Substitutions in a minibinder against a Prevotella DUF4738 protein

The target is a DUF4738 domain-containing protein from Prevotella, and the sequence used may represent a single domain of it. The site is a stretch of β-strands bordered by loops and short helices, with both hydrophobic and acidic side chains.

Target sequence: MKRYIPFIMVAGILAFGACKEKKESKDIITTKYVPKKPQAPIAMPVDTKTTHITWLDKPYTIQIDRVSDDSLKQVKDENGQPYFDNRVSVTIKRQDGSVFFKKVFTKASFSSYIDDTFRNNGILAGIQYDEIGDRGLEFSVVVGMPDALDDVFVPLELVIDRQGAISISRDDDMDMLDYDDREGDFDEEGV

The starting binder has 64 residues in two helices: SLRKRLMVQILILKWQLEVVQVQFEAFLRSGGDDEAERREYEEMIEFFKEQIEELEEELREVEQ

Predicted complex (target, then binder):
């Protein structure tokens, strides 16, 4: 039941339904539009986000920069279209402008948390600041294939604690999430 | 939590939209002559935008 009717499953069904329809239509379209020649690699757009937070009663600035990097191994989609992979810089500054944390992440930074399919064919899609949690600053990371119509994504959690130490974990529940009360069946969320 | 799940779903949908948009741009740069294929890109873009709007509305309801 969880796999078939969750809210995530509804969103996944819509994206899956769109992917399924588009896969059926894409299979038709892909048949109509076979890549002819080596194509120039697609660079994903630059993305920069800055968030101002109050953490531990002090102001911090979180800046996240995603940039395509032509020195990284390129990835091809199912049709042979190559893409540049991305690097993502996370910089956290204190009120006085000094650096609390700075690291440049690539897909390789997450390699022990993803399988060979994603190591070989995925792109570092992004890093998103989520919220202040009990363990520190919480971020979402997505490694995804450059296939908008497939459900081929690995969401990861990244936590930066008050000492600047990093913790990375795979959220397997997010990959197979449903909206139903499966998690509620085992405990109640006090949100 | 439901909020975090919605946020990750929206992030994934936004990535999917971005991929379709860059693929559409590449299609147009290569000539873009097939009207049926152009229409399908436009429909996919509209679909992902609508899905994102639905989930963002639900996220707002959760955050109240």
């Amino acid at each position: 039941m969880k796999r078939y009717i969750p809210f995530i499953m509804v969103a996944g069904i819509l994206a899956f339904g769109a992917c399924k329809e588009k896969k059926e239509s894409k299979d038709i379209i892909t048949t109509k539009y076979v890549p002819k020649k080596p194509q120039a690699p697609i660079a994903m757009p630059v993305d920069t986000k800055t968030t101002h937070i109050t953490w531990l009663d002090k102001p911090y600035t979180i800046q996240i920069d995603r940039v395509s990097d032509d020195s990284l191994k390129q990835v091809k989609d199912e049709n042979g279209q190559p893409y540049f992979d991305n690097r993502v810089s996370v910089t956290i500054k204190r009120q006085d402008g000094s650096v609390f944390f700075k690291k440049v992440f690539t897909k390789a930074s997450f390699s022990s948390y993803i399988d060979d399919t994603f190591r070989n064919n995925g792109i570092l899609a992004g890093i998103q600041y989520d919220e202040i949690g009990d363990r520190g600053l919480e971020f979402s990371v997505v490694v995804g294939m450059p296939d908008a119509l497939d459900d081929v994504f690995v969401p990861l959690e990244l936590v930066i604690d008050r000492q600047g130490a990093i913790s990375i974990s795979r959220d397997d529940d997010m990959d197979m999430l449903d909206y139903d009360d499966r998690e509620g069946d085992f405990d109640e969320e006090g949100v | 939590s439901l909020r975090k799940r919605l946020m990750v779903q929206i992030l994934i949908l936004k990535w999917q939209l971005e991929v379709v948009q860059v693929q559409f741009e590449a299609f147009l740069r290569s000539g873009g002559d097939d009207e049926a294929e152009r229409r399908e890109y436009e429909e996919m873009i509209e679909f992902f935008k609508e899905q994102i709007e639905e989930l963002e509305e639900e996220l707002r309801e959760v955050e109240q």

All structures and effects on binding described here are computational predictions, not measurements. Each step is compared with the parent sequence, the best design up to that point. Substitutions always refer to the binder.

Step 1, Q16Y in helix 1, underperforms the starting sequence in silico. The glutamine hydrogen-bonds to the backbone of target A148 and lies against target A148 and F153. Tyrosine keeps the A148 packing and bonds to target D151, but gives up the backbone bond and F153, and the binder shifts. The slimmer amide probably fits this edge of the site better than a rigid ring.

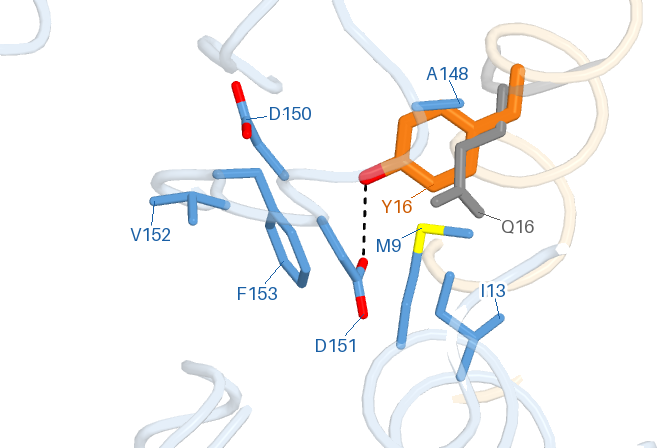
Q16Y near target A148, D151 and F153, with the old side chain in gray, the new one in orange and target residues in blue. The close-ups each come from a single predicted structure, whose polar contacts are dashed; some don't hold up in repeat predictions, and the text doesn't count them.

Step 2, F47W in helix 2, leaves predicted affinity about level. The phenylalanine has no consistent partner, whereas tryptophan reaches target Y4, near the N-terminus, as the binder repositions. This peripheral contact apparently adds little, and F47 is retained.

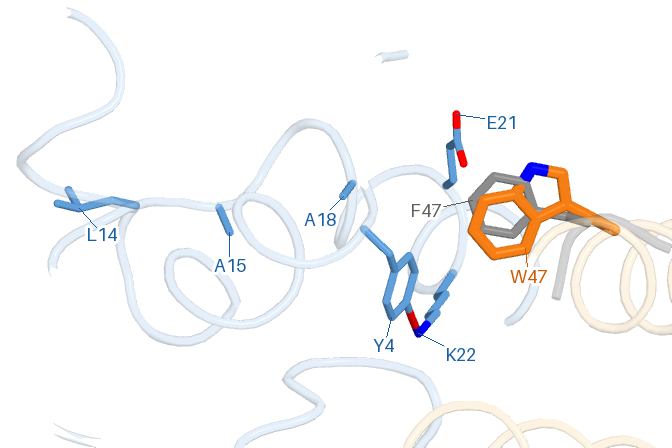
F47W with target Y4, L14, A15 and A18.

In step 3, K4N, predicted affinity falls. The lysine, near the start of helix 1, forms salt bridges with target E138 and E157. Asparagine is shorter and neutral, and makes only a hydrogen bond to target S140. Binder R3 gains a salt bridge to target D130, but the likely cost is the loss of a long cationic side chain facing an acidic patch.

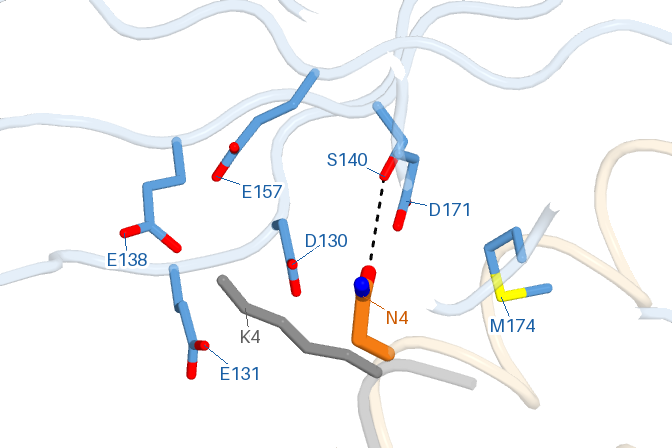
K4N with target E131, E138, S140 and E157.

Step 4, A36L in helix 2, yields a comparable predicted binder. Neither side chain engages the target consistently, so the added hydrophobic surface has no evident partner. The parent sequence stays the same.

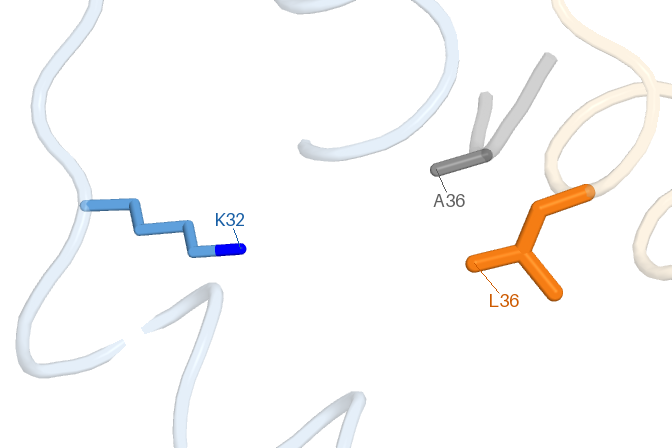
A36L with target K32.

Step 5 combines L11F and E37D and is predicted to stabilize the complex. In helix 1, the leucine touches target Q128 and V142, and phenylalanine extends this to G126 and I127. Because glycine has no side chain, it plausibly leaves room for a flat ring to settle against the strand. In helix 2, the glutamate has no regular partner, while aspartate hydrogen-bonds to target Y33 and rests against P35. Binder Q16 also gains a bond to target D151. Either substitution could account for the gain, and both enter the parent sequence.

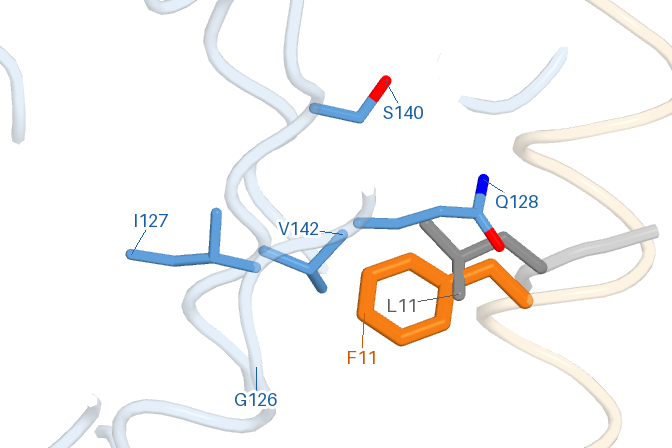
L11F with target G126, I127, Q128 and V142.

Step 6, Q9L with E43Q, has little effect in silico. Position 9 in helix 1 trades contact with target L177 for contact with M174, and position 43 in helix 2 stays unengaged. Exchanging one neighbor on this target helix for another seems to bring no net benefit, and neither substitution is kept.

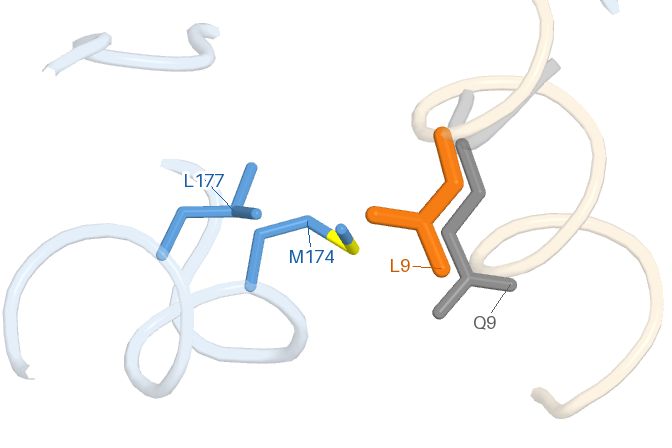
Q9L with target M174 and L177.

Step 7 pairs I12T with F47M, and predicted affinity holds steady. The smaller, more polar threonine still meets target V142 and F153, as isoleucine does, perhaps because both are β-branched. Methionine at 47 finds no lasting partner. Binder W15 and Q16 lose contact with target F153, while R3 and W15 gain bonds to the target backbone. These changes may offset one another, and the parent sequence stands.

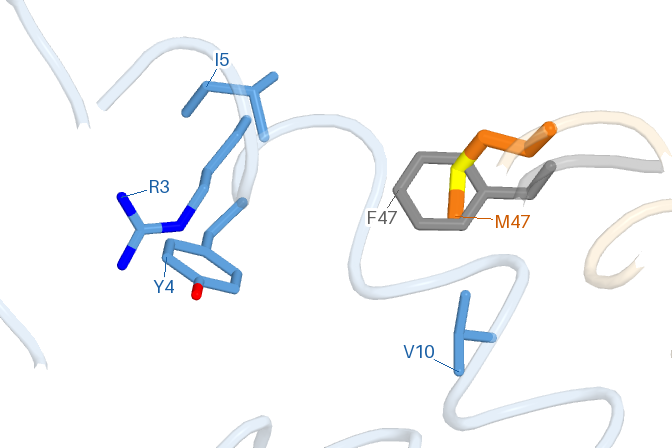
F47M with target R3, Y4, I5 and V10.

Step 8, E18Q with F47Y, performs about as well as the parent sequence in silico. The glutamate in helix 1 forms a salt bridge with target R66 and lies against target M44 and P45. Glutamine loses P45 but keeps M44 and hydrogen-bonds to R66, while Y47 remains unengaged. A neutral polar partner for the arginine thus appears adequate, though the pair is not adopted.

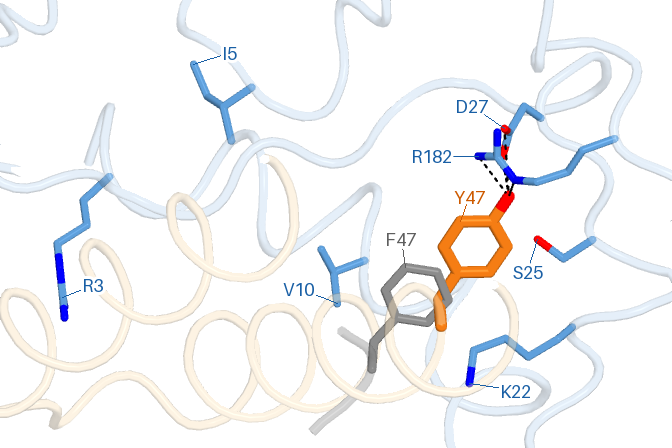
F47Y with target R3, I5, V10 and K22.

Step 9, F11Y, is expected to reduce affinity. The tyrosine hydrogen-bonds to target R66 and the backbone of A125, and keeps G126 and Q128, but leaves target I127 and V142. The binder moves, M7 loses target D130, and Q16 loses target D151 and F153. The hydroxyl may draw the ring out of its hydrophobic seat, at a cost that the new bonds do not repay. F11 is retained.

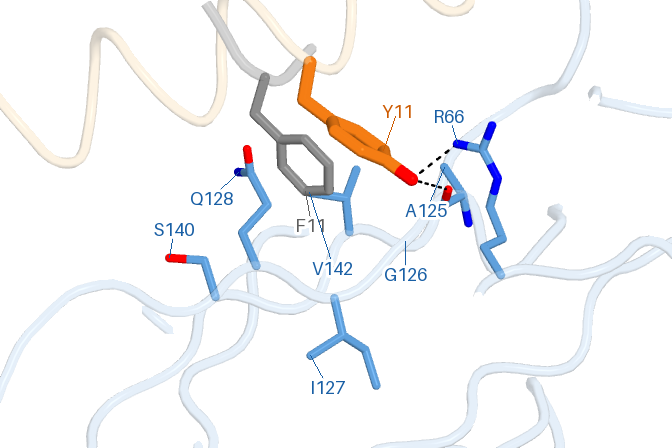
F11Y with target R66, A125, G126, I127, Q128 and V142.

With R5K and V19L in step 10, both in helix 1, predicted affinity is essentially unchanged. The arginine only grazes target D173, M174 and L177, and lysine similarly brushes D175. Leucine at 19 keeps the valine's contacts with target M44 and A148 and adds Y83 and P146. There seems to be room for the larger side chain, but the pair brings no advantage and is set aside.

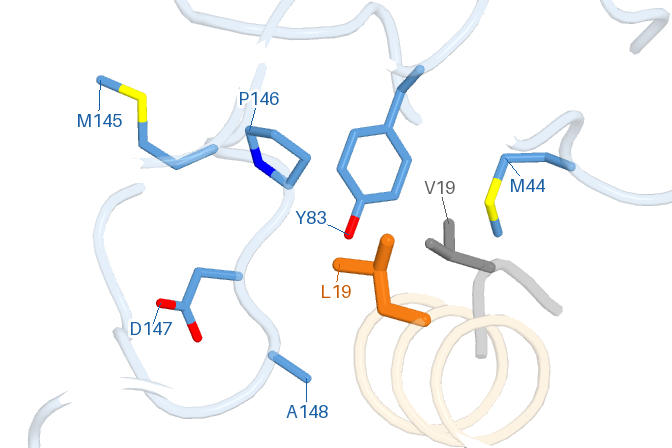
V19L with target M44, Y83, P146 and A148.

Step 11, Q9E with F47Y, neither outperforms nor underperforms the parent sequence in silico. Glutamate at 9 touches target M174 in place of L177 without forming a salt bridge, and Y47 makes only glancing contact with target I8 and M9. Neither substitution is carried forward.

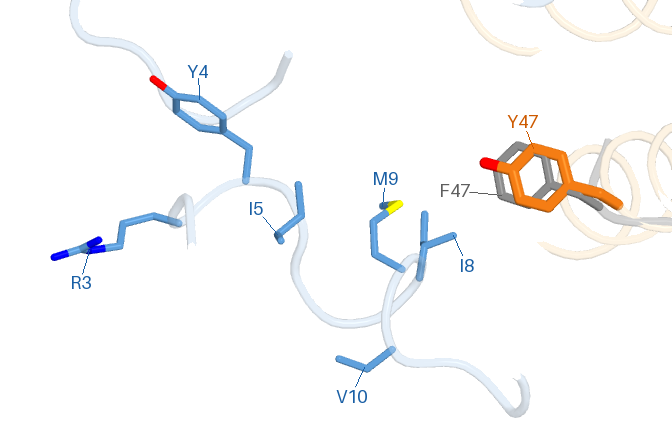
F47Y with target Y4, I5, I8 and M9.

Step 12 tests F47Y alone and gives a similar predicted binder. Like phenylalanine, the tyrosine has no persistent target contact. Together with the tryptophan and methionine variants, this suggests that position 47 lies outside the working interface. F47 remains.

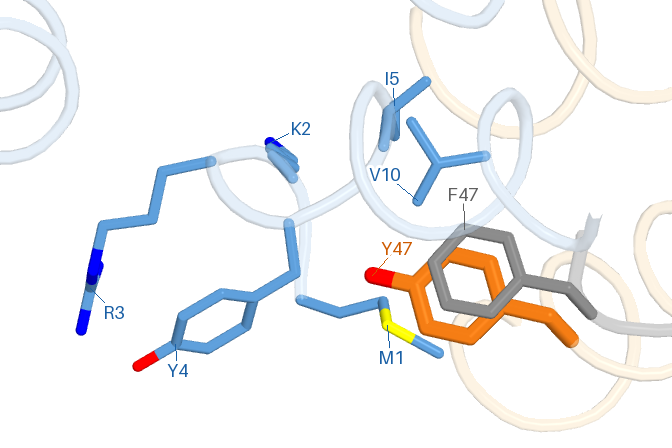
F47Y with target K2, R3, Y4 and I5.

Step 13, M7R in helix 1, is predicted to leave the complex about as stable as before. The backbone hydrogen bond to target Q128 persists, and the methionine's contact with target D130 gives way to a salt bridge with E131. However, binder R3 loses its own bridge to target E131, K4 loses target E138, and Q16 loses target D151. The extra arginine appears to redistribute charge pairing without strengthening it, and it is not kept.

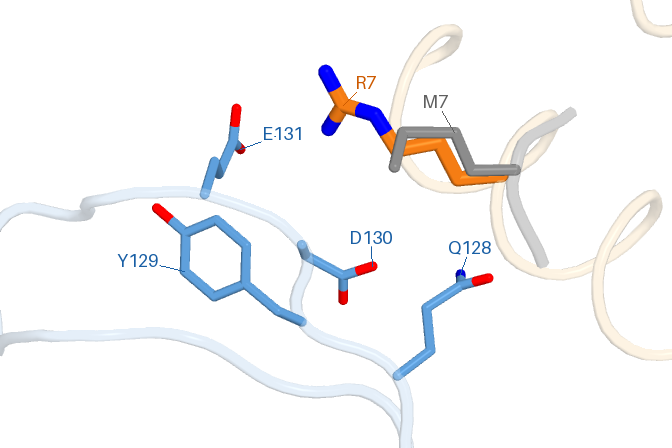
M7R with target Q128, D130 and E131.

Step 14, Q9E alone, makes no appreciable difference to predicted affinity. The glutamine's contact with target L177 disappears, and glutamate finds no regular replacement. That contact therefore seems dispensable, and the parent sequence is unchanged.

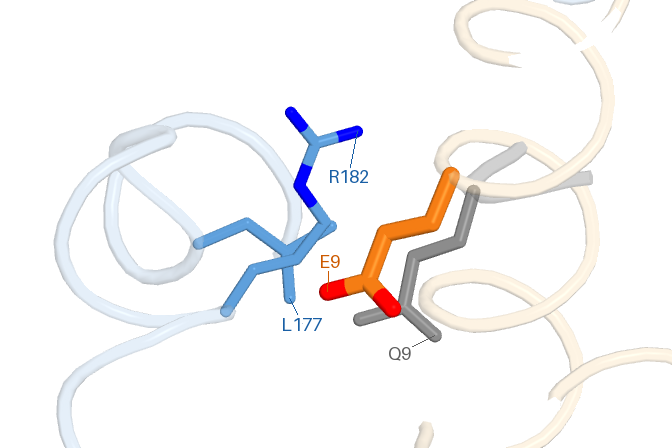
Q9E with target L177 and R182.

In step 15, V8L in helix 1, predicted affinity rises. The valine touches only target M174, while leucine also reaches P155 on a neighboring strand, with some repositioning of the binder. The longer side chain probably fills hydrophobic space between the target's strand and helix, and leucine's greater helix propensity may also help. V8L joins the parent sequence.

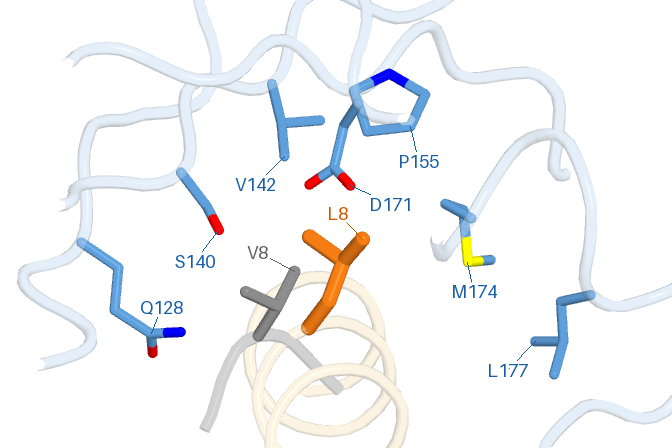
V8L with target V142, P155, M174 and L177.

Step 16, E58Q near the end of helix 2, matches the new parent sequence in silico. Neither residue holds a target contact, so removing the charge would be expected to matter little. Binder L8 loses target M174 in this model, for no reason evident from the contacts. E58 is retained.

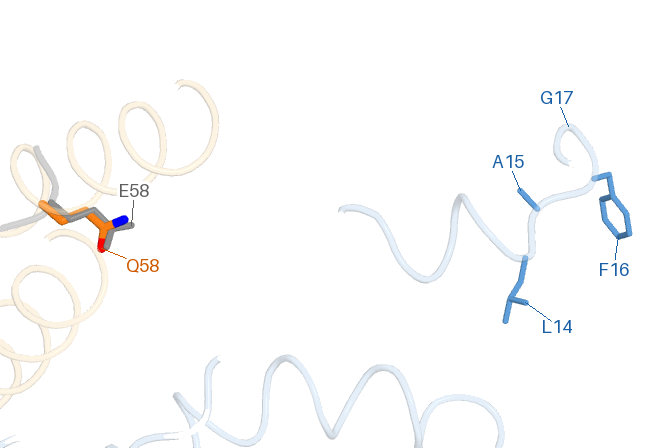
E58Q with target L14, A15, F16 and G17.

Step 17 combines E40F and F47Y, both in helix 2, with no clear change in predicted affinity. Phenylalanine at 40 keeps the glutamate's contacts with target Y33 and P35 and adds L149, while Y47 only skims target K23 and S25. The backbone of binder D37 also bonds to target Y33. The ring seems to be accommodated beside this loop without benefit, and the pair is dropped.

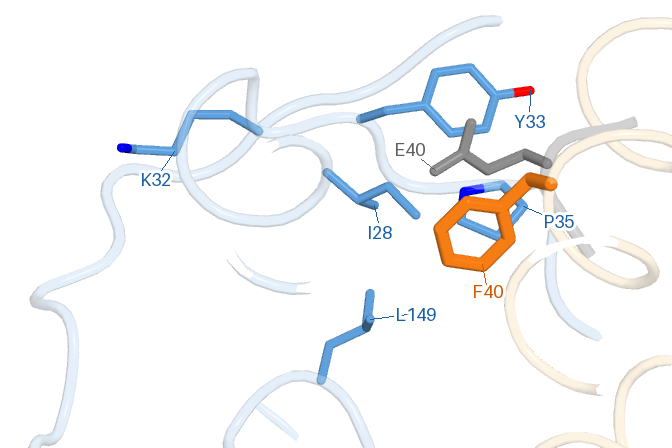
E40F with target Y33, P35 and L149.

Step 18, E18Y, produces a poorer predicted binder. Tyrosine keeps target M44 and P45 and adds packing and a backbone hydrogen bond at A43, but loses the salt bridge to target R66. The binder also shifts, breaking the bridges from its R3 to target E131 and from its K4 to target E138. Since glutamine retains a bond to R66 and is tolerated, the penalty probably reflects the loss of that polar link, the bulk of the ring, or both. E18 stays.

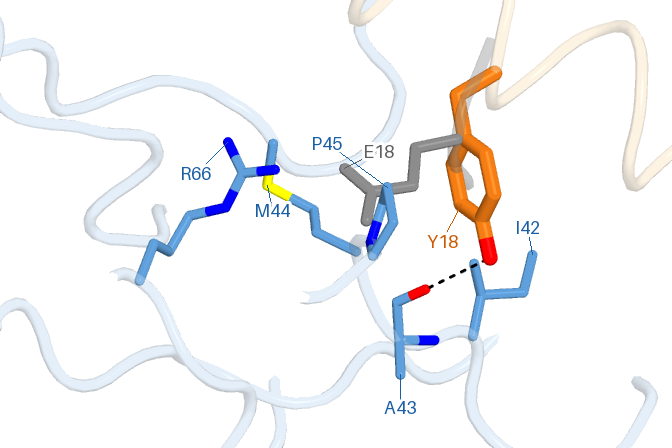
E18Y with target A43, M44, P45 and R66.

The best design is that of step 15, carrying V8L, L11F and E37D. It far outperforms the starting sequence in silico, and its interface is predicted with confidence.

Final sequence: SLRKRLMLQIFILKWQLEVVQVQFEAFLRSGGDDEADRREYEEMIEFFKEQIEELEEELREVEQ

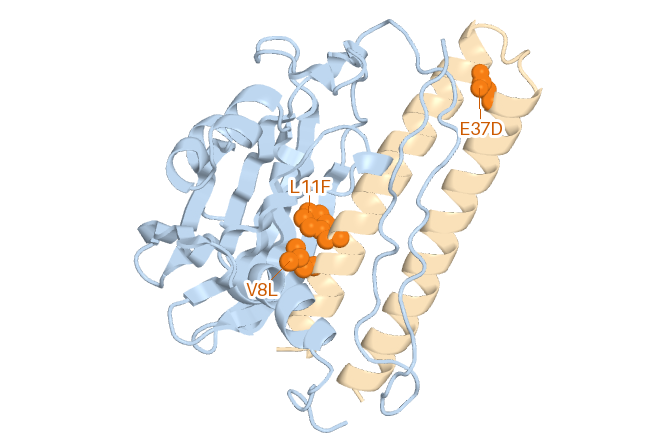
The whole final complex, with the target in pale blue, the binder in pale orange and side chains that differ from the start as orange spheres.

Against this target, the predictions favor a helix with a hydrophobic face and polar anchors along it. Leucine is preferred to valine at binder position 8, where it reaches target P155 as well as M174. Position 11 suits a nonpolar ring over target G126, I127, Q128 and V142, although phenylalanine's advantage over leucine is not separated from E37D. Binder I12, W15, V19 and V22 continue the face across target V142, F153, I123, A125, M44 and P45. Threonine at 12 and leucine at 19 are tolerated in paired substitutions, while W15 and V22 are untested.

Among the anchors, the models favor lysine at binder position 4 for target E131, E138 and E157, glutamine at 16 for the target A148 backbone and D151, and glutamate or glutamine at 18 for target R66. Helix 2 supplies a second surface, with binder D37, E40 and Y41 along the target loop from Y33 to K36, and binder M44 and F48 against target L149.

The predictions argue against a short neutral residue such as asparagine at binder position 4 and against tyrosine at 11, 16 or 18, each of which gains hydrogen bonding while giving up existing interactions. The substitutions tried at binder positions 5, 7, 9, 36, 40, 43, 47 and 58 offer no clear predicted gain.